# Nanobody substitutions against an IS200-like transposase

The target is an IS200-like transposase protein from Maioricimonas rarisocia, and the binder is a 125-residue nanobody.

Target sequence: MSDRRRILDDRLYCHFVTFSCHRRRRLLDLDQPKRILLGQRNDQLDRQNARCVGFVVMPDHVHAVVWFPEAGQLSRFMHGWKRLSSYAIRDWYRRPTTVAGTSPSLPPAWHAEEYG

Starting nanobody: QVQLQESGGGLVQAGGSLRLSCAASGGTDNIFAMGWFRQAPGKEREFVAASFWDDGSTYYADSVRGRFTISRDNAKNTVYLEMNSLKPEDTAVYYCAAYALIYRGGILPGAEVFWGQGTQVTVSS

Here is the predicted structure of the unmutated complex.
């Protein structure tokens, strides 16, 4: 089924993606990390001339359906979205005024393995 | 299940125009976009144009931008492709596509694509 989904996604130019916070932390319970996540998503959609047609943010994971006009755009989109949002979310949590739960050496925001 | 009926293909001279139509029926409740792809002999199927239902946004492949126009009849689940300034390289089978939103496990968004049977467009030089 996963192989069939991968083949279907390539033909569709429309992709279901999901990714989780590293160690299932609830990084998306607060408003600002959600705003960072959405802002970076929107920047990548603009760069890729793409659309997000479904989107769910849970406290510890994200689901989305993303449409691209051409095949092969998904990897560039996901790389930009996850990398930049992880950096910005970690930076926000490291600030001295951030609420309890912040540590000086934060791990990456997202789990390394992805399901799409 | 969504069914797509294409029409409007044919033979036309370079510089000419054609209008393709595609009507969707059967299970159209979750369609969020419709569009066109094309496949020339020996090549992979490629994106041509799409129209999104929610805000009417349109998207075009670079090779057709400025020459092709996609439009939609909101009341009839029908999309049109107005093809102008046609070139021999536009020769292909044109397929209508409809994208439907699905939910797996109740809340996991996903998508399905339904395809028409295709209509031949041939542009002679």
């Amino acid at each position: 089924m996963s192989d069939r989904r991968r083949i279907l996604d390539d033909r569709l130019y429309c992709h279901f993606v999901t990714f989780s916070c590293h160690r299932r932390r609830r990084l998306l319970d607060l408003d600002q990390p959600k705003r960072i996540l959405l802002g970076q998503r929107n920047d990548q959609l603009d760069r890729q001339n793409a659309r997000c047609v479904g989107f769910v943010v849970m406290p510890d994971h994200v689901h989305a359906v993303v449409w691209f006009p051409e095949a092969g755009q998904l990897s560039r989109f996901m790389h930009g979205w996850k990398r930049l949002s992880s950096y910005a979310i970690r930076d926000w949590y490291r600030r001295p005024t951030t609420v309890a739960g912040t540590s000086p050496s934060l791990p990456p925001a997202w789990h390394a393995e992805e399901y799409g | 299940q969504v069914q797509l009926q294409e029409s409007g293909g044919g033979l036309v001279q370079a510089g000419g125009s054609l209008r393709l139509s595609c009507a969707a029926s059967g299970g159209t409740d979750n369609i969020f976009a419709m569009g066109w792809f094309r496949q020339a002999p020996g090549k992979e199927r490629e994106f041509v144009a799409a129209s999104f239902w929610d805000d009417g946004s349109t998207y075009y492949a670079d090779s057709v931008r400025g020459r092709f126009t996609i439009s939609r009849d909101n009341a009839k689940n029908t999309v049109y492709l107005e093809m102008n300034s046609l070139k021999p390289e536009d020769t292909a089978v044109y397929y209508c596509a409809a994208y439907a939103l699905i939910y797996r496990g109740g809340i996991l968004p996903g998508a399905e694509v339904f395809w028409g049977q295709g209509t031949q467009v041939t542009v002679s030089s």

The site spans several of the target's strands and neighboring loops. It includes the largely nonpolar C14, F16, V53, V65 and W67, along with H63 and the positively charged R51. Numbering runs sequentially along each chain, with no antibody scheme applied.

All structures and binding outcomes here are computed, not measured. Each step makes substitutions in the running best, initially the starting nanobody, and is judged against it.

## 1. Y99G and V113A

In the nanobody's CDR3, Y99 lies against target C14 and W67 and hydrogen-bonds to W67 and the L12 backbone, while V113 touches L12. What happens when both shrink, with Y99G and V113A?

Result: The predicted effect is negative, and the pair is dropped. The variant has no reliable placement on the target. Lost packing and hydrogen bonds are plausible causes, though the two substitutions cannot be separated.

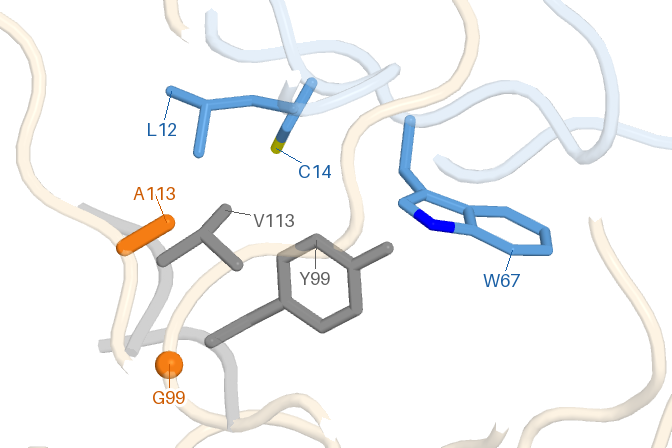
Y99G and V113A are overlaid on the earlier pose near target L12, C14 and W67, with old side chains gray, new ones orange and target residues blue. Each close-up shows one of several predicted models, with close polar atoms joined by dashes; some don't hold up in repeat predictions, and the text doesn't count them.

## 2. F52T and V113M

F52 in CDR2 rests on target R51, V53 and W67, and V113 meets target L12. How does F52T fare together with V113M?

Result: The modelled interaction gets weaker, so neither is kept. The pose is uncertain. Threonine may offer too little nonpolar surface for this patch, but the longer methionine could also be responsible.

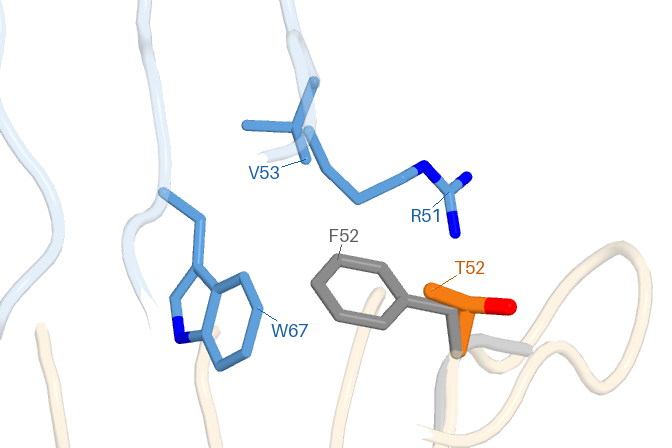
F52T is overlaid on the earlier pose beside target R51, V53 and W67.

## 3. Y99K

Y99 supplies both ring packing and hydrogen bonds around target L12, C14 and W67. What does Y99K do alone?

Result: It is predicted to impair binding and is discarded. No dependable pose emerges. This substitution isolates position 99, suggesting that a flexible, charged chain is a poor replacement for tyrosine on this mostly nonpolar surface.

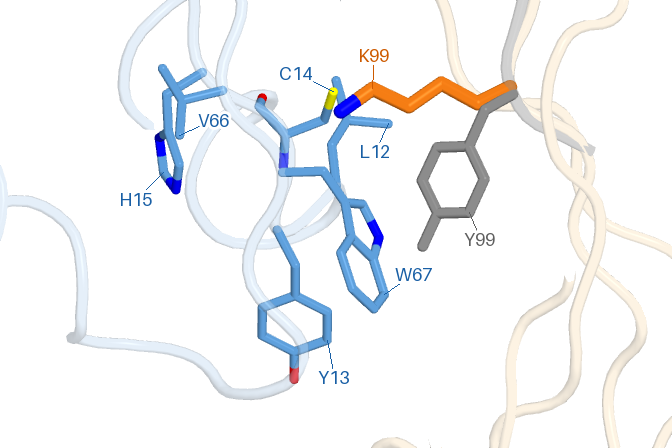
Y99K is shown on the earlier pose among target residues including L12, C14 and W67.

## 4. F52S and Y99R

The nanobody's F52 and Y99 both touch target W67, with F52 also reaching R51 and V53. What follows from F52S with Y99R?

Result: The calculation disfavors the pair, and the starting design stays. The complex cannot be modelled with confidence. Trading both rings for polar side chains probably leaves W67 poorly covered, though each substitution's share is unknown.

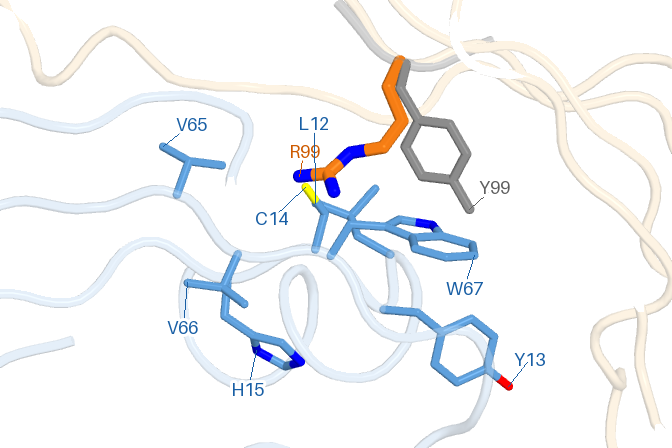
Y99R is placed on the earlier pose near target residues including C14, V65 and W67.

## 5. G56D

G56 in CDR2 makes no consistent contact with the target. How does adding a negative charge with G56D affect the design?

Result: The predicted effect is about neutral, and the substitution is not adopted. The variant's pose is uncertain, so it gives no evidence that the aspartate finds a partner.

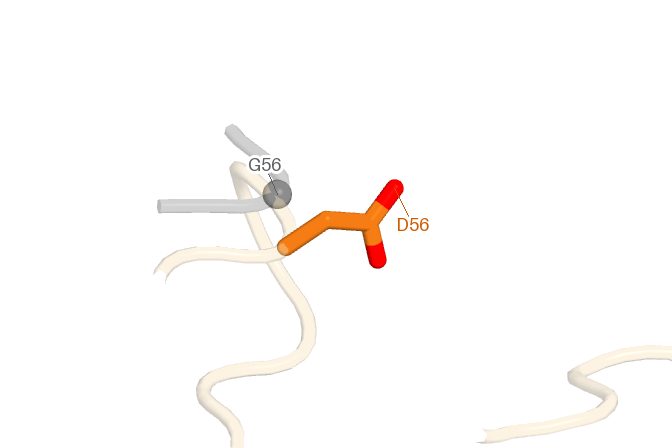
G56D is shown with no target residue near enough to draw.

## 6. A111L

The small A111 in CDR3 touches target C14. What comes of a larger nonpolar side chain, through A111L?

Result: The substitution is predicted to weaken binding and is set aside. Without a trustworthy pose, the contacts cannot explain why. Leucine's branched shape may fit this spot poorly.

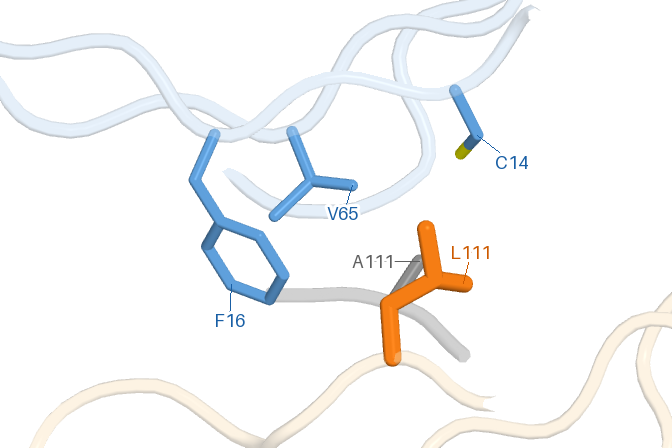
A111L is shown beside target C14, F16 and V65.

## 7. A100G and A111F

In CDR3, A100 has no regular target partner, and A111 sits against target C14. How does the combination of A100G and A111F compare?

Result: The modelled interaction gets much stronger, and this becomes the running best. F111 spreads across target L12, C14, H15 and V65, while G100 still makes no steady contact. Nanobody L101 gains target V53, and nanobody F47 loses target P69.

A flat ring may fill this space in a way leucine cannot. Glycine may also let the loop adjust, so the gain belongs to the pair.

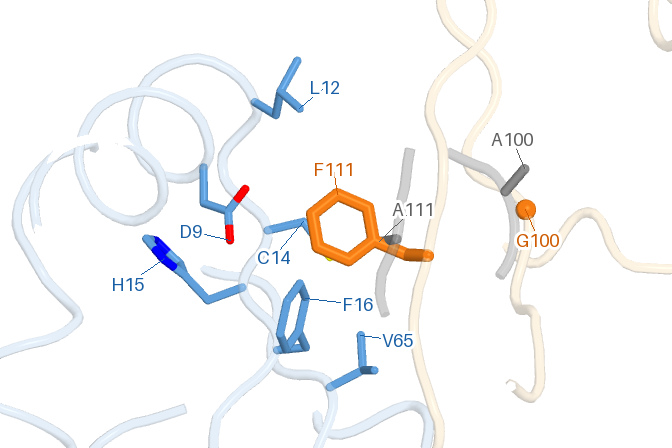
A111F and A100G are shown with target residues including L12, C14, H15 and V65.

## 8. A50F

A50 in CDR2 lies against target W67. What is the effect of putting a ring there with A50F?

Result: The predicted effect is negative, so alanine stays. F50 still touches W67, but the hydrogen bond from nanobody Y99 to W67 disappears. The extra bulk probably disturbs the fit around the tryptophan without reaching any new partner.

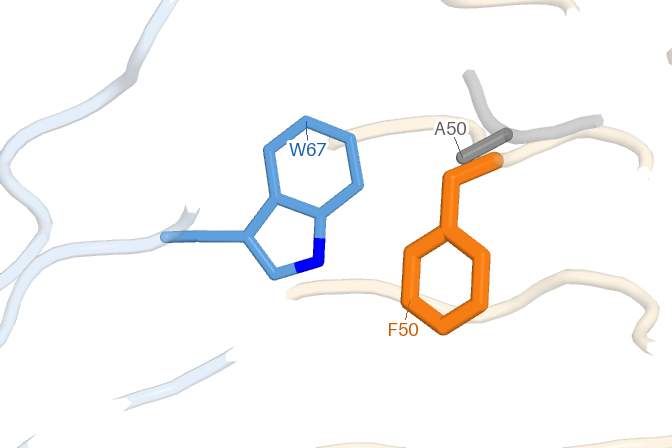
A50F is shown next to target W67.

## 9. F32I and R104H

F32 in CDR1 presses on target V53, while R104 in CDR3 only grazes target F16. What happens with F32I and R104H?

Result: The pair is predicted to impair binding severely and is rejected. No reliable pose remains. F32's firmer contact makes the loss of its ring a likely cause, but R104H is never tested separately.

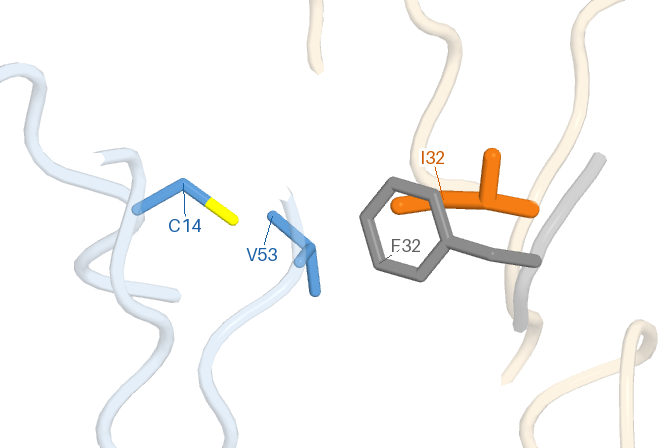
F32I is shown near target C14 and V53.

## 10. Y59F and P109R

Y59 in CDR2 contacts target N49, R51 and W67, and P109 in CDR3 sits on target G54, V56, H63 and V65. How do Y59F and P109R fare?

Result: The calculation favors the pair, giving a new running best. The nanobody shifts on the target. F59 keeps only W67, and R109 just brushes F16 and H63. Nanobody F32 gains target C14. In the framework, F37 moves from target Y13 to D10, and F47 exchanges Y13 and W67 for L12.

Both substituted positions touch less than before, so the benefit may come from the new seating as a whole.

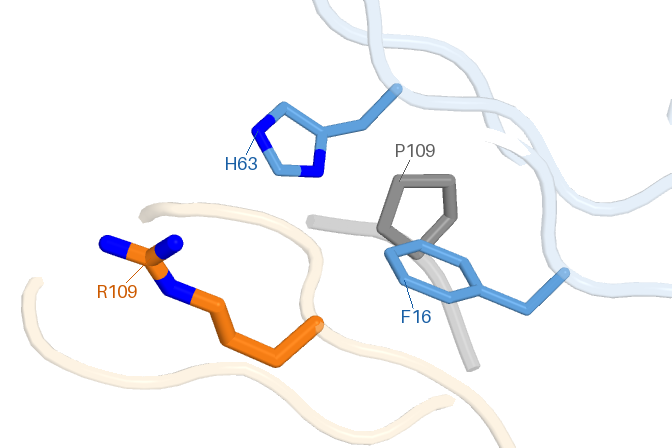
P109R is shown near target F16 and H63, with the old binder overlaid on the new pose.

## 11. Y99T and V113K

Nanobody Y99 now lies on target R11 and L12 and hydrogen-bonds to the D10 backbone, while V113 touches R11. What do Y99T and V113K do here?

Result: The modelled interaction weakens, and both are dropped. K113 forms a salt bridge with target D10 and nanobody F111 gains target F16, but T99 has no lasting contact. Nanobody R45 loses its own salt bridge to D10, and backbone hydrogen bonds from nanobody L108 to target H63 and from F111 to target R11 vanish. The new salt bridge seems merely to replace an old one while other contacts suffer.

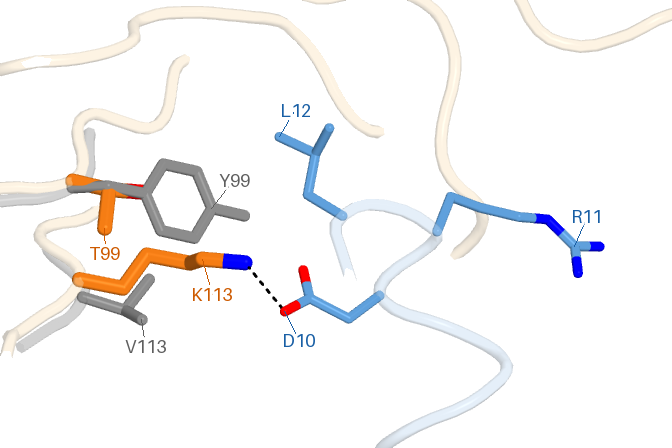
Y99T and V113K are shown with target D10, R11 and L12.

## 12. F52L

Nanobody F52 still covers target R51, V53 and W67. What changes with F52L?

Result: It is predicted to improve binding and joins the running best. L52 keeps R51 and W67 but gives up V53. Nanobody F32 and A33 now reach W67, and F47 returns to target Y13. Nanobody F47 and A50 lose target L12, and the R45 salt bridge to target D10 goes.

Leucine may let CDR1 close in on W67 while retaining nonpolar bulk that threonine and serine lack, although those were tried in pairs and in an earlier design.

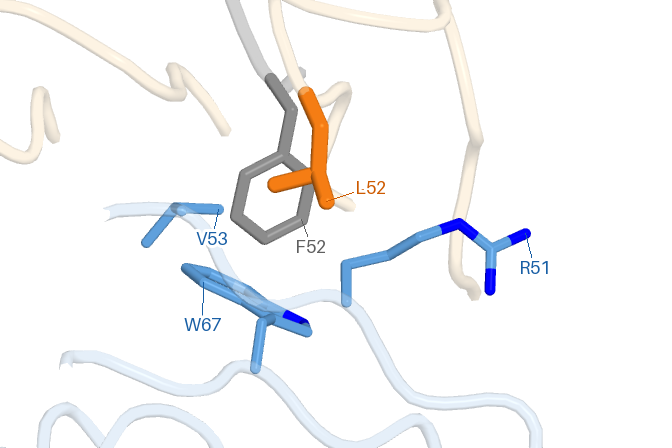
F52L is shown beside target R51, V53 and W67.

## 13. A33L and F59Y

A33 in CDR1 touches target W67, and F59 in CDR2 touches W67 and P69. What follows from A33L with the reversion F59Y?

Result: The pair is disfavored by the calculation and is not kept. L33 holds W67, but nanobody F32, A50 and L52 all lose it. Y59 only skims target N49, R51, W67 and P69. Leucine may push its neighbors off the tryptophan, though the restored hydroxyl could contribute too.

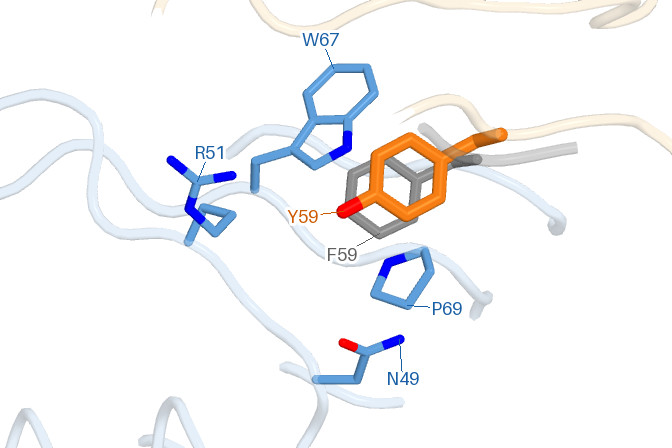
F59Y is shown with target N49, R51, W67 and P69.

## 14. S57D

S57 in CDR2 hydrogen-bonds to target R51. How does a negative charge there, S57D, compare?

Result: The predicted effect is negative, so serine remains. D57 does form a salt bridge with R51, and nanobody D62 no longer sits close to the like-charged target E70. However, nanobody Y99 loses target C14, and F47 moves from target Y13 to L12. These contacts do not fully explain the outcome. With nanobody D55 also available to R51, another acid may not repay the cost of shedding its water.

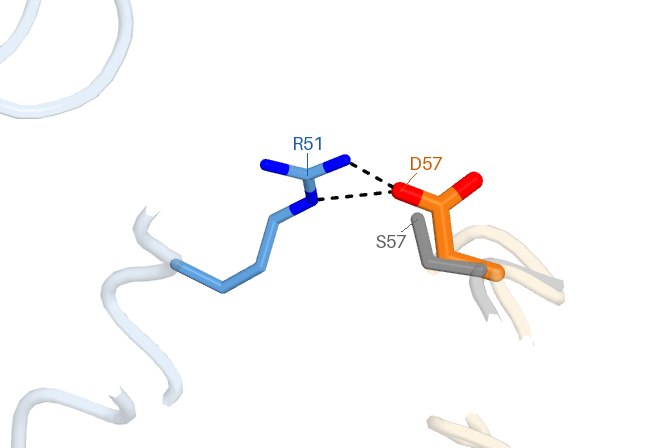
S57D is shown next to target R51.

## 15. Y99L and L108I

Nanobody Y99 rests on target C14 and W67. L108 in CDR3 nestles among target G54, F55, V56, H63, A64 and V65, with a backbone hydrogen bond to H63. What do Y99L and L108I do together?

Result: The modelled interaction gets much weaker, and the running best stands. No convincing pose is found. Both replacements are nonpolar, so shape probably matters: position 99 loses its ring, and isoleucine branches closer to the backbone than leucine. Either could drive the loss.

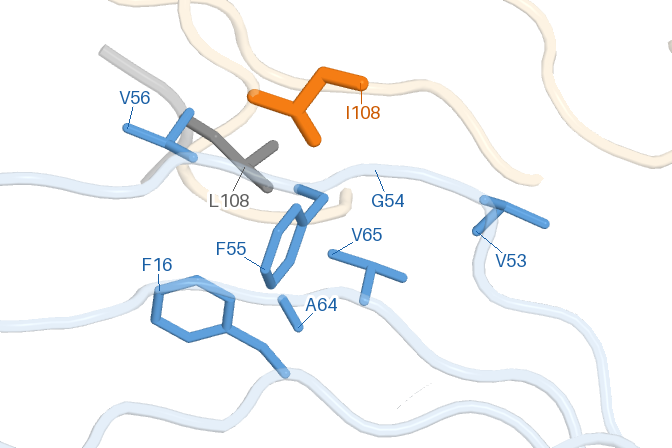
L108I is overlaid on the earlier pose among target residues including G54, F55, V56, A64 and V65.

## The best design and what the target wants

The best design comes from step 12 and carries F52L, Y59F, A100G, P109R and A111F. It is predicted to bind far better than the start, with a confidently modelled interface.

Final nanobody: QVQLQESGGGLVQAGGSLRLSCAASGGTDNIFAMGWFRQAPGKEREFVAASLWDDGSTFYADSVRGRFTISRDNAKNTVYLEMNSLKPEDTAVYYCAAYGLIYRGGILRGFEVFWGQGTQVTVSS

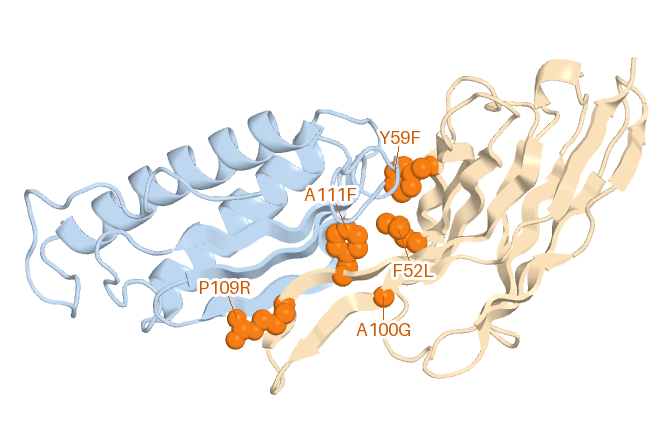
The final complex shows the target in pale blue and the binder in pale orange, with side chains that differ from the start as orange spheres.

The predictions favor a close nonpolar fit around target W67, built from aromatic F32, Y99 and F59, medium-sized L52, and small A33 and A50. Along the strands, they favor a ring at nanobody position 111, tested alongside G100, to cover target C14, H15, F16 and V65. Nanobody L101 covers target V53, G54 and V65, and L108 fits beside target H63 and V65. At the edge, nanobody D55 and S57 give target R51 a charged and a neutral polar partner.

The calculations argue against replacing Y99, since every variant that does so fares worse, though only lysine is tested alone. They also disfavor A50F, A111L and S57D. Paired substitutions suggest caution about enlarging A33, making position 52 small and polar, or altering F32 or L108. Overall, the predictions favor well-matched shape over added bulk or charge alone.